Researcher: The target is UPF0235 protein LCM4573_19250 from Pseudomonadota: MSRPYSRQSDHVRLSIRLTPNARRDGFDEIEIGADGEAYLKARVTEVPEGGKANKALIVLLAGKLKRPKSSISILSGETARKKILRIDGDPEEIMERLEAALRG

The starting antibody Fv, with heavy (HC) and light (LC) chains each numbered sequentially, is: VH: QVQLQQSDAELVKPGASVKISCKASGYNFTTRSMHWVKQKPEQGLEWIGYIFAYDGFTKYNEKFKGKATLTADKSSSTAYMQLNSLTSEDSAVYFCKMRRRNYWGQGTTLTVSS VL: DIVMTQSQKFMSTSLGNRVSVTCKASQNVEYLVAWFQQKPGQSPKTLIYSASNRASGVPDRFTGSGSGTDFTLTINNVQSEDLAEYFCQQNYFGSLTFGGGTKLEIK

The predicted pose of the binder on its target:
């Protein structure tokens, strides 16, 4: 079963499909893409231009995980809807919080 | 470059409390949890628990609930462990350590003498 | 709790030999095992993380292997400075547990 995150030695990688210009910020269900990979769907009210949607995504995720914004960065897909994010920290602790957030 | 500097050795009487410090430098203190480990002479290592300084979340080994209290001060990048109601069984070297980065403090020797 | 068992408390060997220290987990911990070296009066030093990755500055004569429940630290060409105690640690859950240690004696 594919999860949208993977354990690394010193961080977690999280796959996101971001929808800007939404009515409300939030996370949706996990999507299995055509490539067979899992993505966590996320919505932000911010516009995509100027990196505003990306900043809103980081704020949303930091709040949900109760972690500093500085621990979250975009590894790939900065201008794409499908993104890979890095969440710095101890992977086991991050994954526990991610699983709790996904169930809620 | 990462350093975990622990407070000096303590000699205390039974029934007292002690607070051991672990000052972190060389990384962002709020992005990594701080773990504490007990080592008695000629015995193994025992995990006590951890604190995540950003939100103050703690997790304890059940054996140490009520014995240990973990706190942190973000402004000084310092984690603390308070040990209460000390007995001779608490005499040990105590280490702070990072989980995945695997840096260890130098250890703080606690001697509880009646 | 995940119990980490090192069945050999003591091992004796000669300089230049190969020794293997074993560690067994009470349940599957994937590759999430670290190995530490501790000399008397010192804090532990990390040798291996994630079962097989050498920490920075560790000689390549130290190798780690295994996955699941069975893990091995192999020391090739044992040197006099390898006189120490060796511990495994699981990192699979939020808690940490350690093996009981294996003291390596040389001679």
């Amino acid at each position: 079963m594919s999860r949208p995150y993977s354990r690394q030695s010193d961080h977690v990688r999280l796959s996101i499909r971001l929808t800007p210009n939404a009515r409300r910020d939030g996370f949706d269900e996990i999507e299995i893409g055509a490539d067979g990979e899992a993505y966590l769907k996320a919505r932000v009210t911010e516009v995509p231009e100027g990196g505003k949607a990306n900043k809103a995504l980081i704020v949303l995720l930091a709040g949900k995980l109760k972690r500093p914004k500085s621990s979250i960065s975009i590894l790939s897909g900065e201008t794409a809807r499908k993104k890979i994010l890095r969440i710095d920290g101890d992977p086991e602790e991050i994954m526990e919080r991610l699983e709790a957030a996904l169930r809620g | 470059q990462v350093q975990l500097q622990q407070s000096d050795a303590e000699l205390v009487k039974p029934g007292a409390s002690v607070k051991i410090s672990c000052k972190a430098s060389g990384y962002n203190f709020t992005t990594r949890s701080m773990h504490w480990v007990k080592q008695k002479p000629e015995q193994g290592l025992e995990w006590i628990g951890y604190i995540f300084a950003y939100d103050g979340f703690t997790k304890y080994n059940e054996k140490f609930k009520g014995k240990a209290t973990l706190t942190a001060d973000k402004s000084s990048s310092t984690a603390y462990m308070q040990l209460n109601s000390l007995t001779s069984e608490d005499s040990a070297v105590y280490f702070c350590k990072m989980r995945r980065r695997n840096y260890w403090g130098q250890g703080t020797t606690l001697t509880v003498s009646s | 709790d995940i119990v980490m068992t090192q069945s050999q408390k003591f091992m004796s060997t000669s300089l230049g030999n190969r020794v293997s220290v074993t560690c067994k987990a009470s349940q599957n911990v994937e590759y999430l095992v670290a190995w530490f070296q501790q000399k008397p009066g010192q804090s532990p030093k990390t040798l291996i993380y994630s079962a097989s990755n050498r920490a920075s500055g560790v000689p390549d004569r130290f190798t780690g292997s295994g996955s699941g429940t069975d893990f091995t630290l192999t020391i090739n060409n044992v040197q006099s400075e390898d006189l120490a105690e060796y511990f495994c640690q699981q990192n699979y859950f939020g808690s940490l547990t350690f093996g009981g240690g294996t003291k390596l004696e040389i001679k």

Modeller: All structures and binding effects here are computed predictions, not measurements.

Researcher: Is HC Ser33Arg with LC Tyr92Trp and Phe93Leu expected to increase affinity?

Modeller: No, a large decrease is expected. In the starting design, HC Ser33 in CDR-H1 hydrogen-bonds to the target's Asp90 and Glu93, while both LC residues only graze the target. Arginine may be too bulky despite its complementary charge, but the mutant has no reliable pose to check.

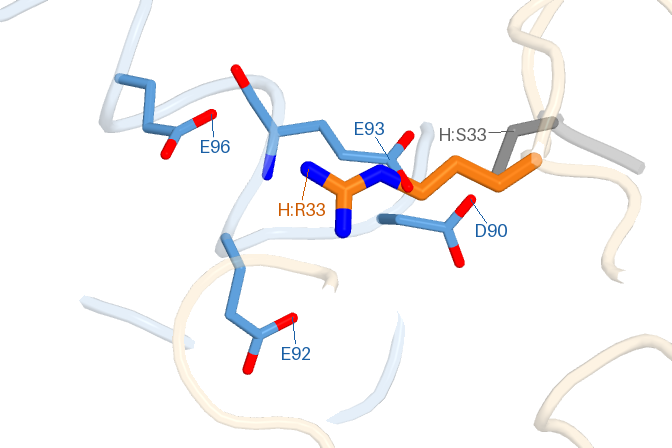
HC Ser33Arg, overlaid on the earlier pose near target Asp90 and Glu93, with the old side chain gray, the new orange and the target blue. These views use one predicted model apiece and draw its polar contacts as dashes; the description keeps to bonds found in a majority of the models.

Researcher: Does binding go down with HC Ser33Ala, Tyr54Leu and Arg100Lys?

Modeller: Yes, predicted binding drops sharply, with no dependable pose. The mutant removes Ser33's hydroxyl, Tyr54's ring against target Lys66, Arg67 and Pro68, and Arg100's guanidinium, which pairs with target Glu92. Any of these could matter.

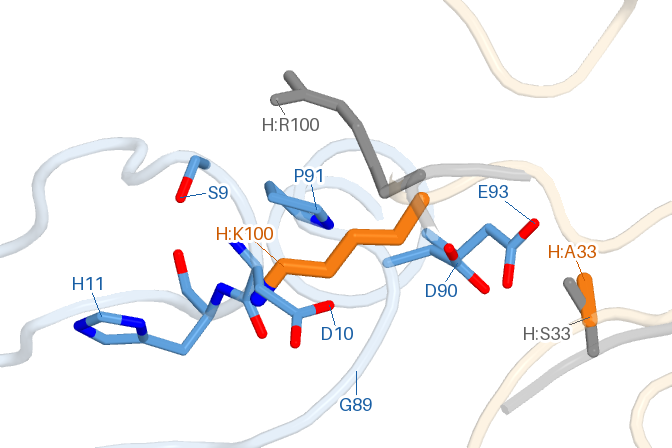
HC Arg100Lys and Ser33Ala, overlaid on the earlier pose near target Asp90 and Glu93.

Researcher: State whether HC Arg32Tyr with LC Asn91Tyr is favourable.

Modeller: Favourable in the prediction, so this becomes the running best. HC position 32 trades a salt bridge with target Asp10 for a hydrogen bond to its backbone, and still lies against Gly89. HC Thr31 and Phe52 gain packing on target Asp88 and Arg97, respectively. LC position 91 only brushes target Glu92 either way. The gain may reflect a snugger overall fit.

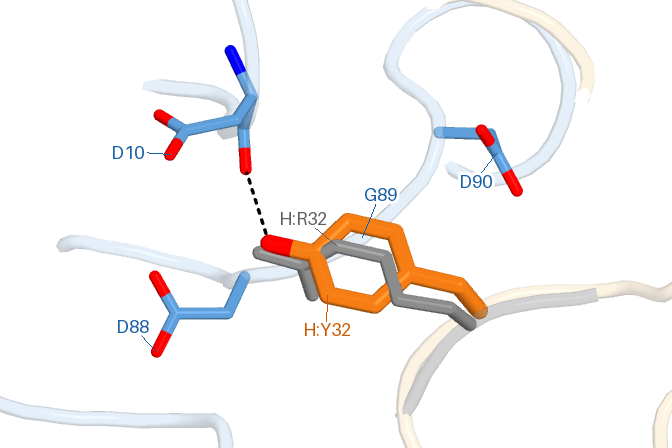
HC Arg32Tyr beside target Asp10 and Gly89.

Researcher: Is the mutant with HC Thr30Leu, HC Thr31Asn and LC Leu32Tyr a stronger binder?

Modeller: Yes, it is predicted to be stronger, and all three changes carry forward. HC Asn31 keeps the backbone hydrogen bond to target Arg67 and adds contact with Ser71, while position 30 stays peripheral. LC Tyr32 rests against and hydrogen-bonds to target Arg7, which leucine only skims in the preceding design. LC Tyr92 and Phe93 also engage Arg7, plausibly offsetting its lost salt bridge with LC Glu30.

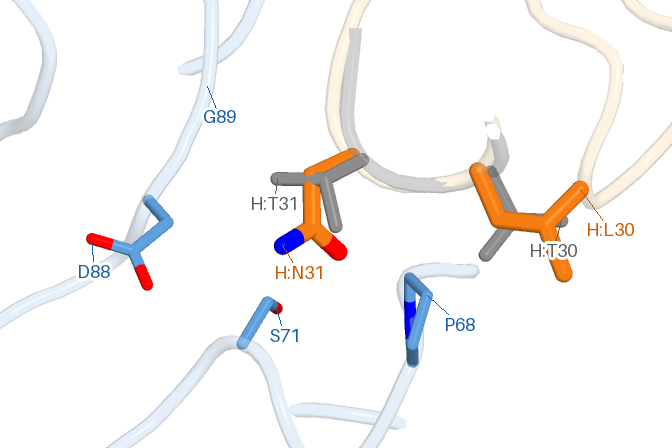
HC Thr31Asn and Thr30Leu near target Pro68, Ser71 and Asp88.

Researcher: Describe how HC Leu30Ala, HC Tyr32Ser and LC Tyr32Thr affect affinity.

Modeller: Predicted affinity falls steeply, and the pose becomes uncertain. Leu30 hardly meets the target, so the likelier cause is losing the tyrosines, HC against target Asp10 and Gly89 and LC against Arg7. Serine and threonine have hydroxyls but lack the reach and flat surface.

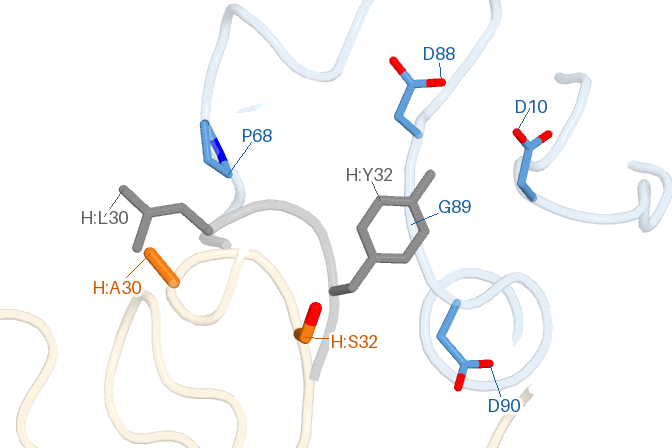
HC Tyr32Ser and Leu30Ala with target Asp10, Pro68 and Gly89.

Researcher: Tell me whether HC Tyr32Glu, HC Phe52Arg and LC Tyr92Arg affect binding.

Modeller: They seem to: modelled binding weakens greatly, with no trustworthy pose. Charge repulsion is a possible reason. Glutamate replaces a ring beside target Asp10, while arginines replace rings beside target Arg67 and Arg97 (HC Phe52) and Arg7 (LC Tyr92).

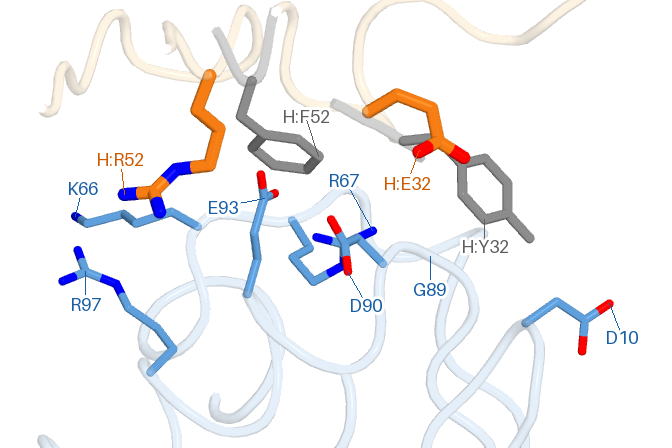
HC Phe52Arg and Tyr32Glu near target Asp10, Arg67 and Arg97.

Researcher: Is HC Arg100Ser with LC Tyr32Leu and Tyr91Asp expected to raise affinity?

Modeller: No, a large fall is expected, and the binder sits differently. In CDR-H3, Ser100 hydrogen-bonds to target Arg7 and Glu92 but cannot replace the Glu92 salt bridge. LC Leu32 still contacts Arg7, without the hydrogen bond. LC Asp91 brings a negative charge close to Glu92, which is probably costly.

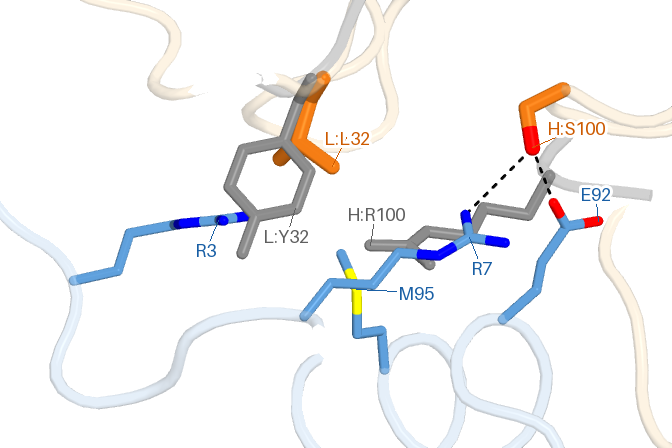
HC Arg100Ser and LC Tyr32Leu near target Arg7 and Glu92, with the old binder overlaid on the new pose.

Researcher: Does binding go down with HC Arg100Gly, LC Tyr32Trp and LC Tyr92Leu?

Modeller: Yes, by a wide margin in the prediction. Gly100 gives up arginine's contacts with target Gln8, Pro91 and Glu92 and offers almost nothing back. LC Trp32 spreads over target Arg7, Gln8 and Ser9, but both LC positions lose their hydrogen bonds to Arg7. HC His35 also loses its bond to target Glu93.

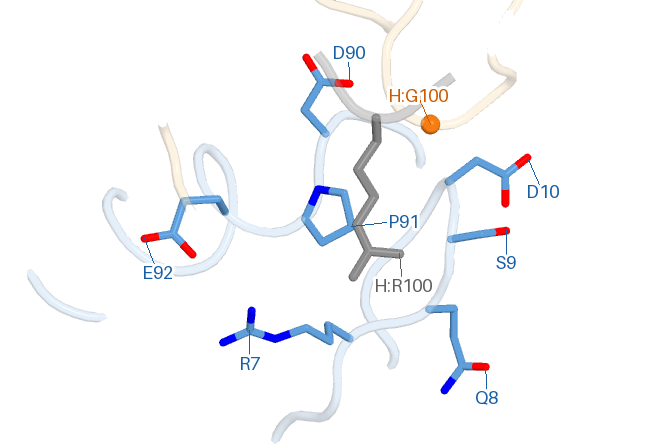
HC Arg100Gly near target Gln8, Pro91 and Glu92.

Researcher: State whether HC Arg100Ala with LC Tyr92Leu and Phe93Arg is favourable.

Modeller: It is predicted to be favourable and becomes the running best. Ala100 gives up the Glu92 salt bridge but nestles against target Asp10 and Asp90, and removes a positive charge near Arg7. Neighbouring HC Arg101 now pairs with Asp10. LC Leu92 keeps the backbone hydrogen bond to Arg7, and LC Tyr91 adds another. These gains apparently outweigh losing Phe93's broad packing and the salt bridge between HC Lys59 and target Glu96, though no single change can take the credit.

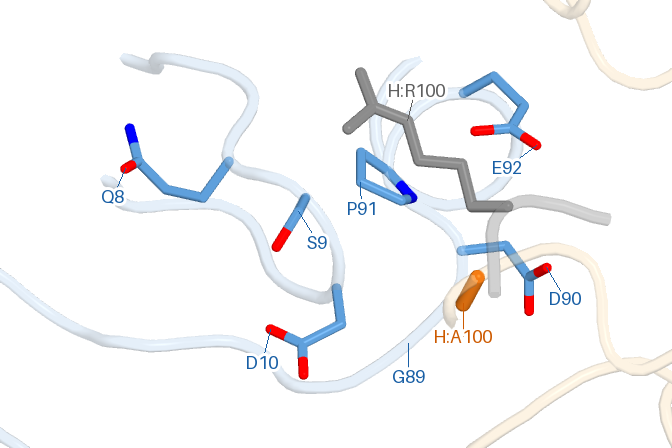
HC Arg100Ala beside target Asp10, Asp90 and Glu92.

Researcher: Is the HC Asn31Ser, Phe52Ile and Arg101Ile mutant a stronger binder?

Modeller: No, it is predicted to be much weaker. Ser31 keeps its backbone bond but no longer reaches target Ser71 or Asp88. Ile52 contacts target Glu93 instead of Arg67 and Arg97, whose flat charged groups probably suit a ring better. Ile101 cannot form the salt bridge with Asp10.

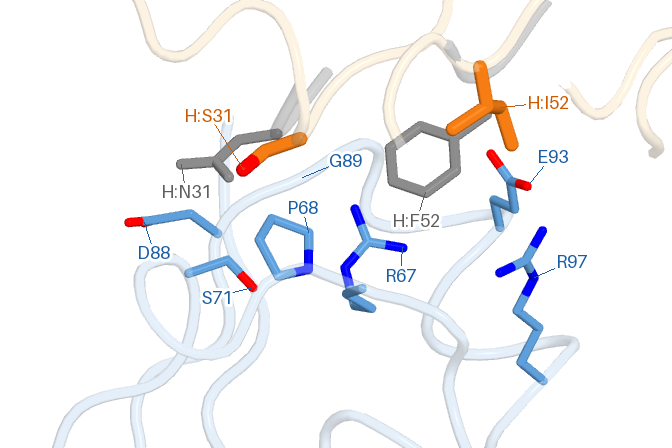
HC Asn31Ser and Phe52Ile near target Arg67, Ser71, Asp88 and Arg97.

Researcher: Describe what HC Leu30Phe, Ser33Pro and Tyr50Ile do to affinity.

Modeller: Predicted affinity falls heavily, with no convincing pose. Proline has neither a backbone NH nor a hydroxyl, so it probably cannot reproduce Ser33's bonds to target Asp90 and Glu93. Tyr50's ring against Glu93 goes too, while Leu30 has little contact to lose.

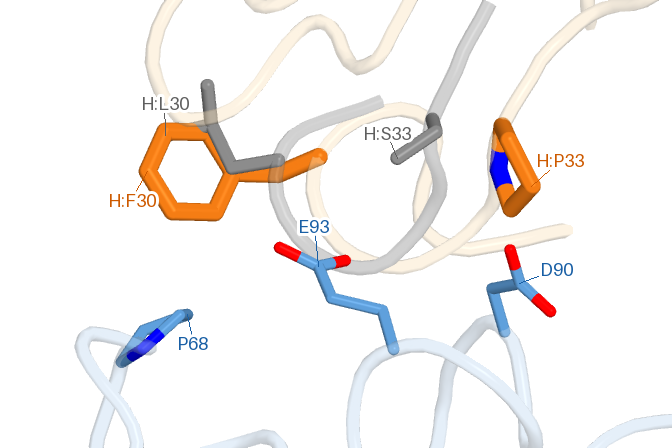
HC Ser33Pro and Leu30Phe, overlaid on the earlier pose near target Pro68, Asp90 and Glu93.

Researcher: Tell me whether HC Asp55Pro, HC Phe57Ser and LC Tyr91Trp affect binding.

Modeller: They appear to: computed binding is far weaker and the pose unresolved. Proline removes Asp55's salt bridge with target Arg97 and may distort CDR-H2, where Phe57 makes only glancing contact. Tryptophan could also disturb LC Tyr91's backbone bond to target Arg7.

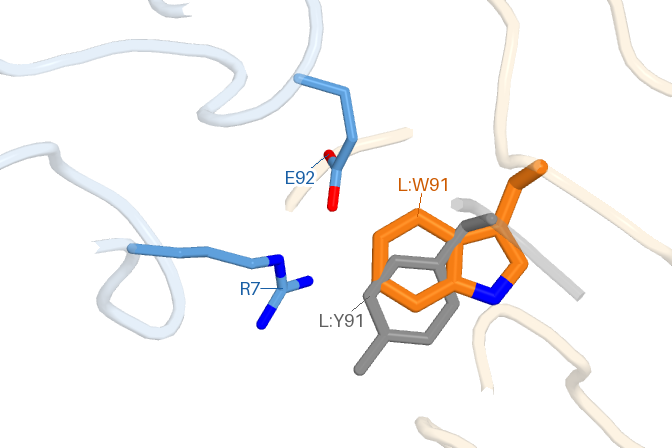
LC Tyr91Trp near target Arg7 and Glu92.

Researcher: Is HC Arg101Gln with LC Leu92Ile and Gly94Leu expected to increase affinity?

Modeller: No, a large decrease is expected. Neutral Gln101 swaps the Asp10 salt bridge for a hydrogen bond to target Ser9's backbone. LC Leu94 gains contact with target Glu92 and Glu93, but LC positions 91 and 92 both lose their backbone bonds to Arg7, perhaps because the added bulk shifts CDR-L3.

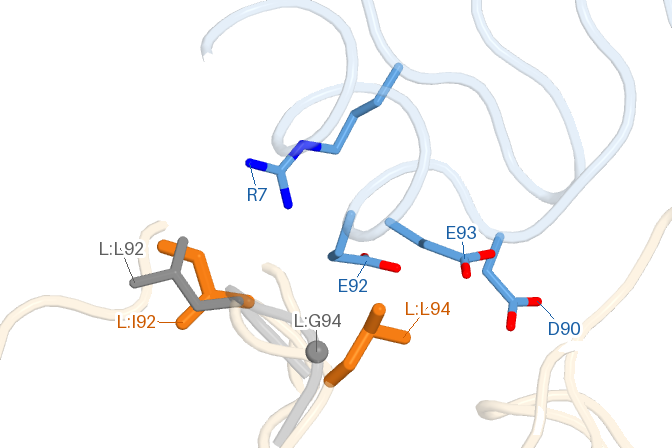
LC Gly94Leu and Leu92Ile near target Arg7, Glu92 and Glu93.

Researcher: Does binding go down with HC Arg101Lys and LC Tyr32Leu?

Modeller: No, predicted binding stays about level, and the running best is unchanged. Lysine preserves the salt bridge with target Asp10, suggesting that positive charge is what matters there. Leucine lies against target Arg7 as tyrosine does in the running best, although LC Tyr91's backbone bond is lost.

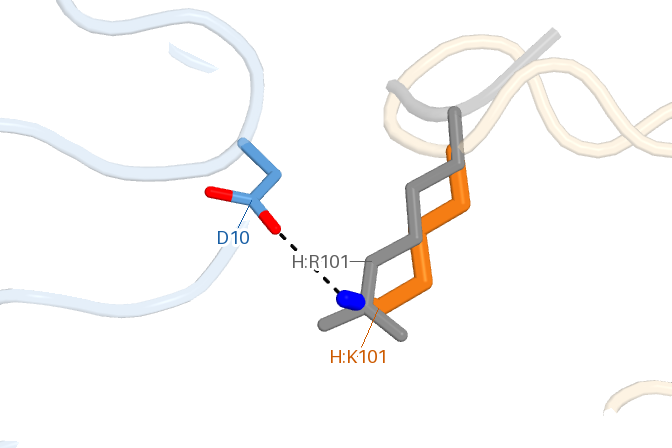
HC Arg101Lys beside target Asp10.

Researcher: State whether HC Ser33Ile with LC Arg93Glu is favourable.

Modeller: Strongly unfavourable in the prediction, with no credible pose. Isoleucine puts a branched, nonpolar group where serine hydrogen-bonds to target Glu93. LC Arg93 only grazes target Glu92 and Glu96, but a glutamate there could repel them.

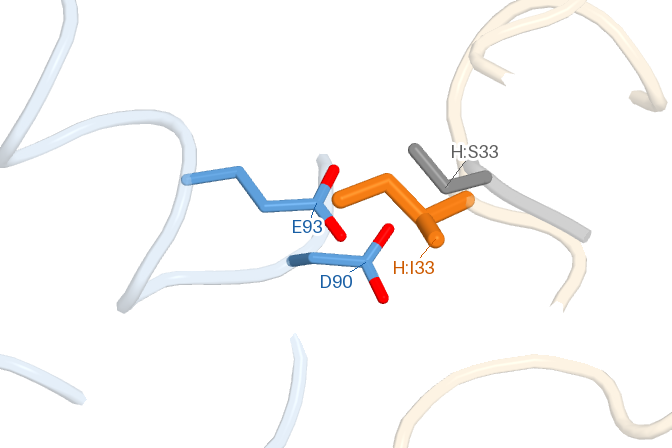
HC Ser33Ile, overlaid on the earlier pose near target Asp90 and Glu93.

Researcher: Which design is best overall?

Modeller: The one carrying HC Thr30Leu, Thr31Asn, Arg32Tyr and Arg100Ala with LC Leu32Tyr, Asn91Tyr, Tyr92Leu and Phe93Arg. It is predicted to bind far better than the start, with a confidently modelled interface.

Its sequence is: VH: QVQLQQSDAELVKPGASVKISCKASGYNFLNYSMHWVKQKPEQGLEWIGYIFAYDGFTKYNEKFKGKATLTADKSSSTAYMQLNSLTSEDSAVYFCKMRARNYWGQGTTLTVSS VL: DIVMTQSQKFMSTSLGNRVSVTCKASQNVEYYVAWFQQKPGQSPKTLIYSASNRASGVPDRFTGSGSGTDFTLTINNVQSEDLAEYFCQQYLRGSLTFGGGTKLEIK

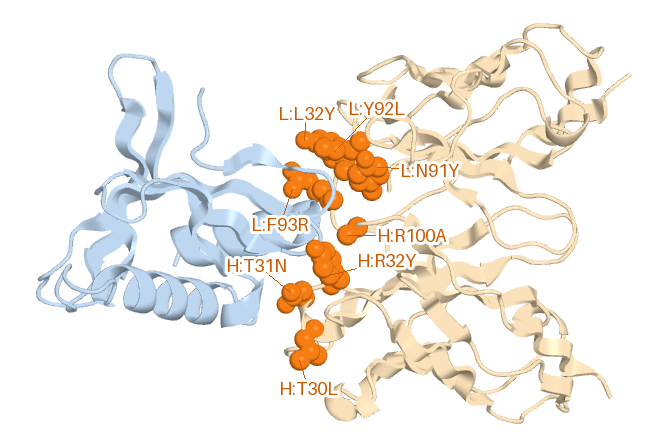
The final complex, with the target pale blue, the binder pale orange and the changed side chains as orange spheres.

Researcher: What does this target want from a binder?

Modeller: The predictions favour hydrogen bonds and matched charges at its acidic residues. Small, polar HC Ser33 meets target Asp90 and Glu93, supported at Glu93 by HC His35 and Tyr50. HC Arg99 pairs with Glu92, and arginine or lysine at HC 101 pairs with Asp10. Beside Asp10, they also favour HC Tyr32 and a compact Ala100.

At the basic patch of target Lys66, Arg67 and Arg97, they favour the rings of HC Phe52 and Tyr54, acidic Asp55 and a backbone bond from Asn31. Target Arg7 is best served by backbone bonds from CDR-L3 and by tyrosine or leucine at LC 32.

The predictions argue against replacing HC Ser33, neutralising HC 101, putting proline at contacting loop positions or introducing like charges beside the target's own. Because the changes always come in groups, each of these preferences is an inference.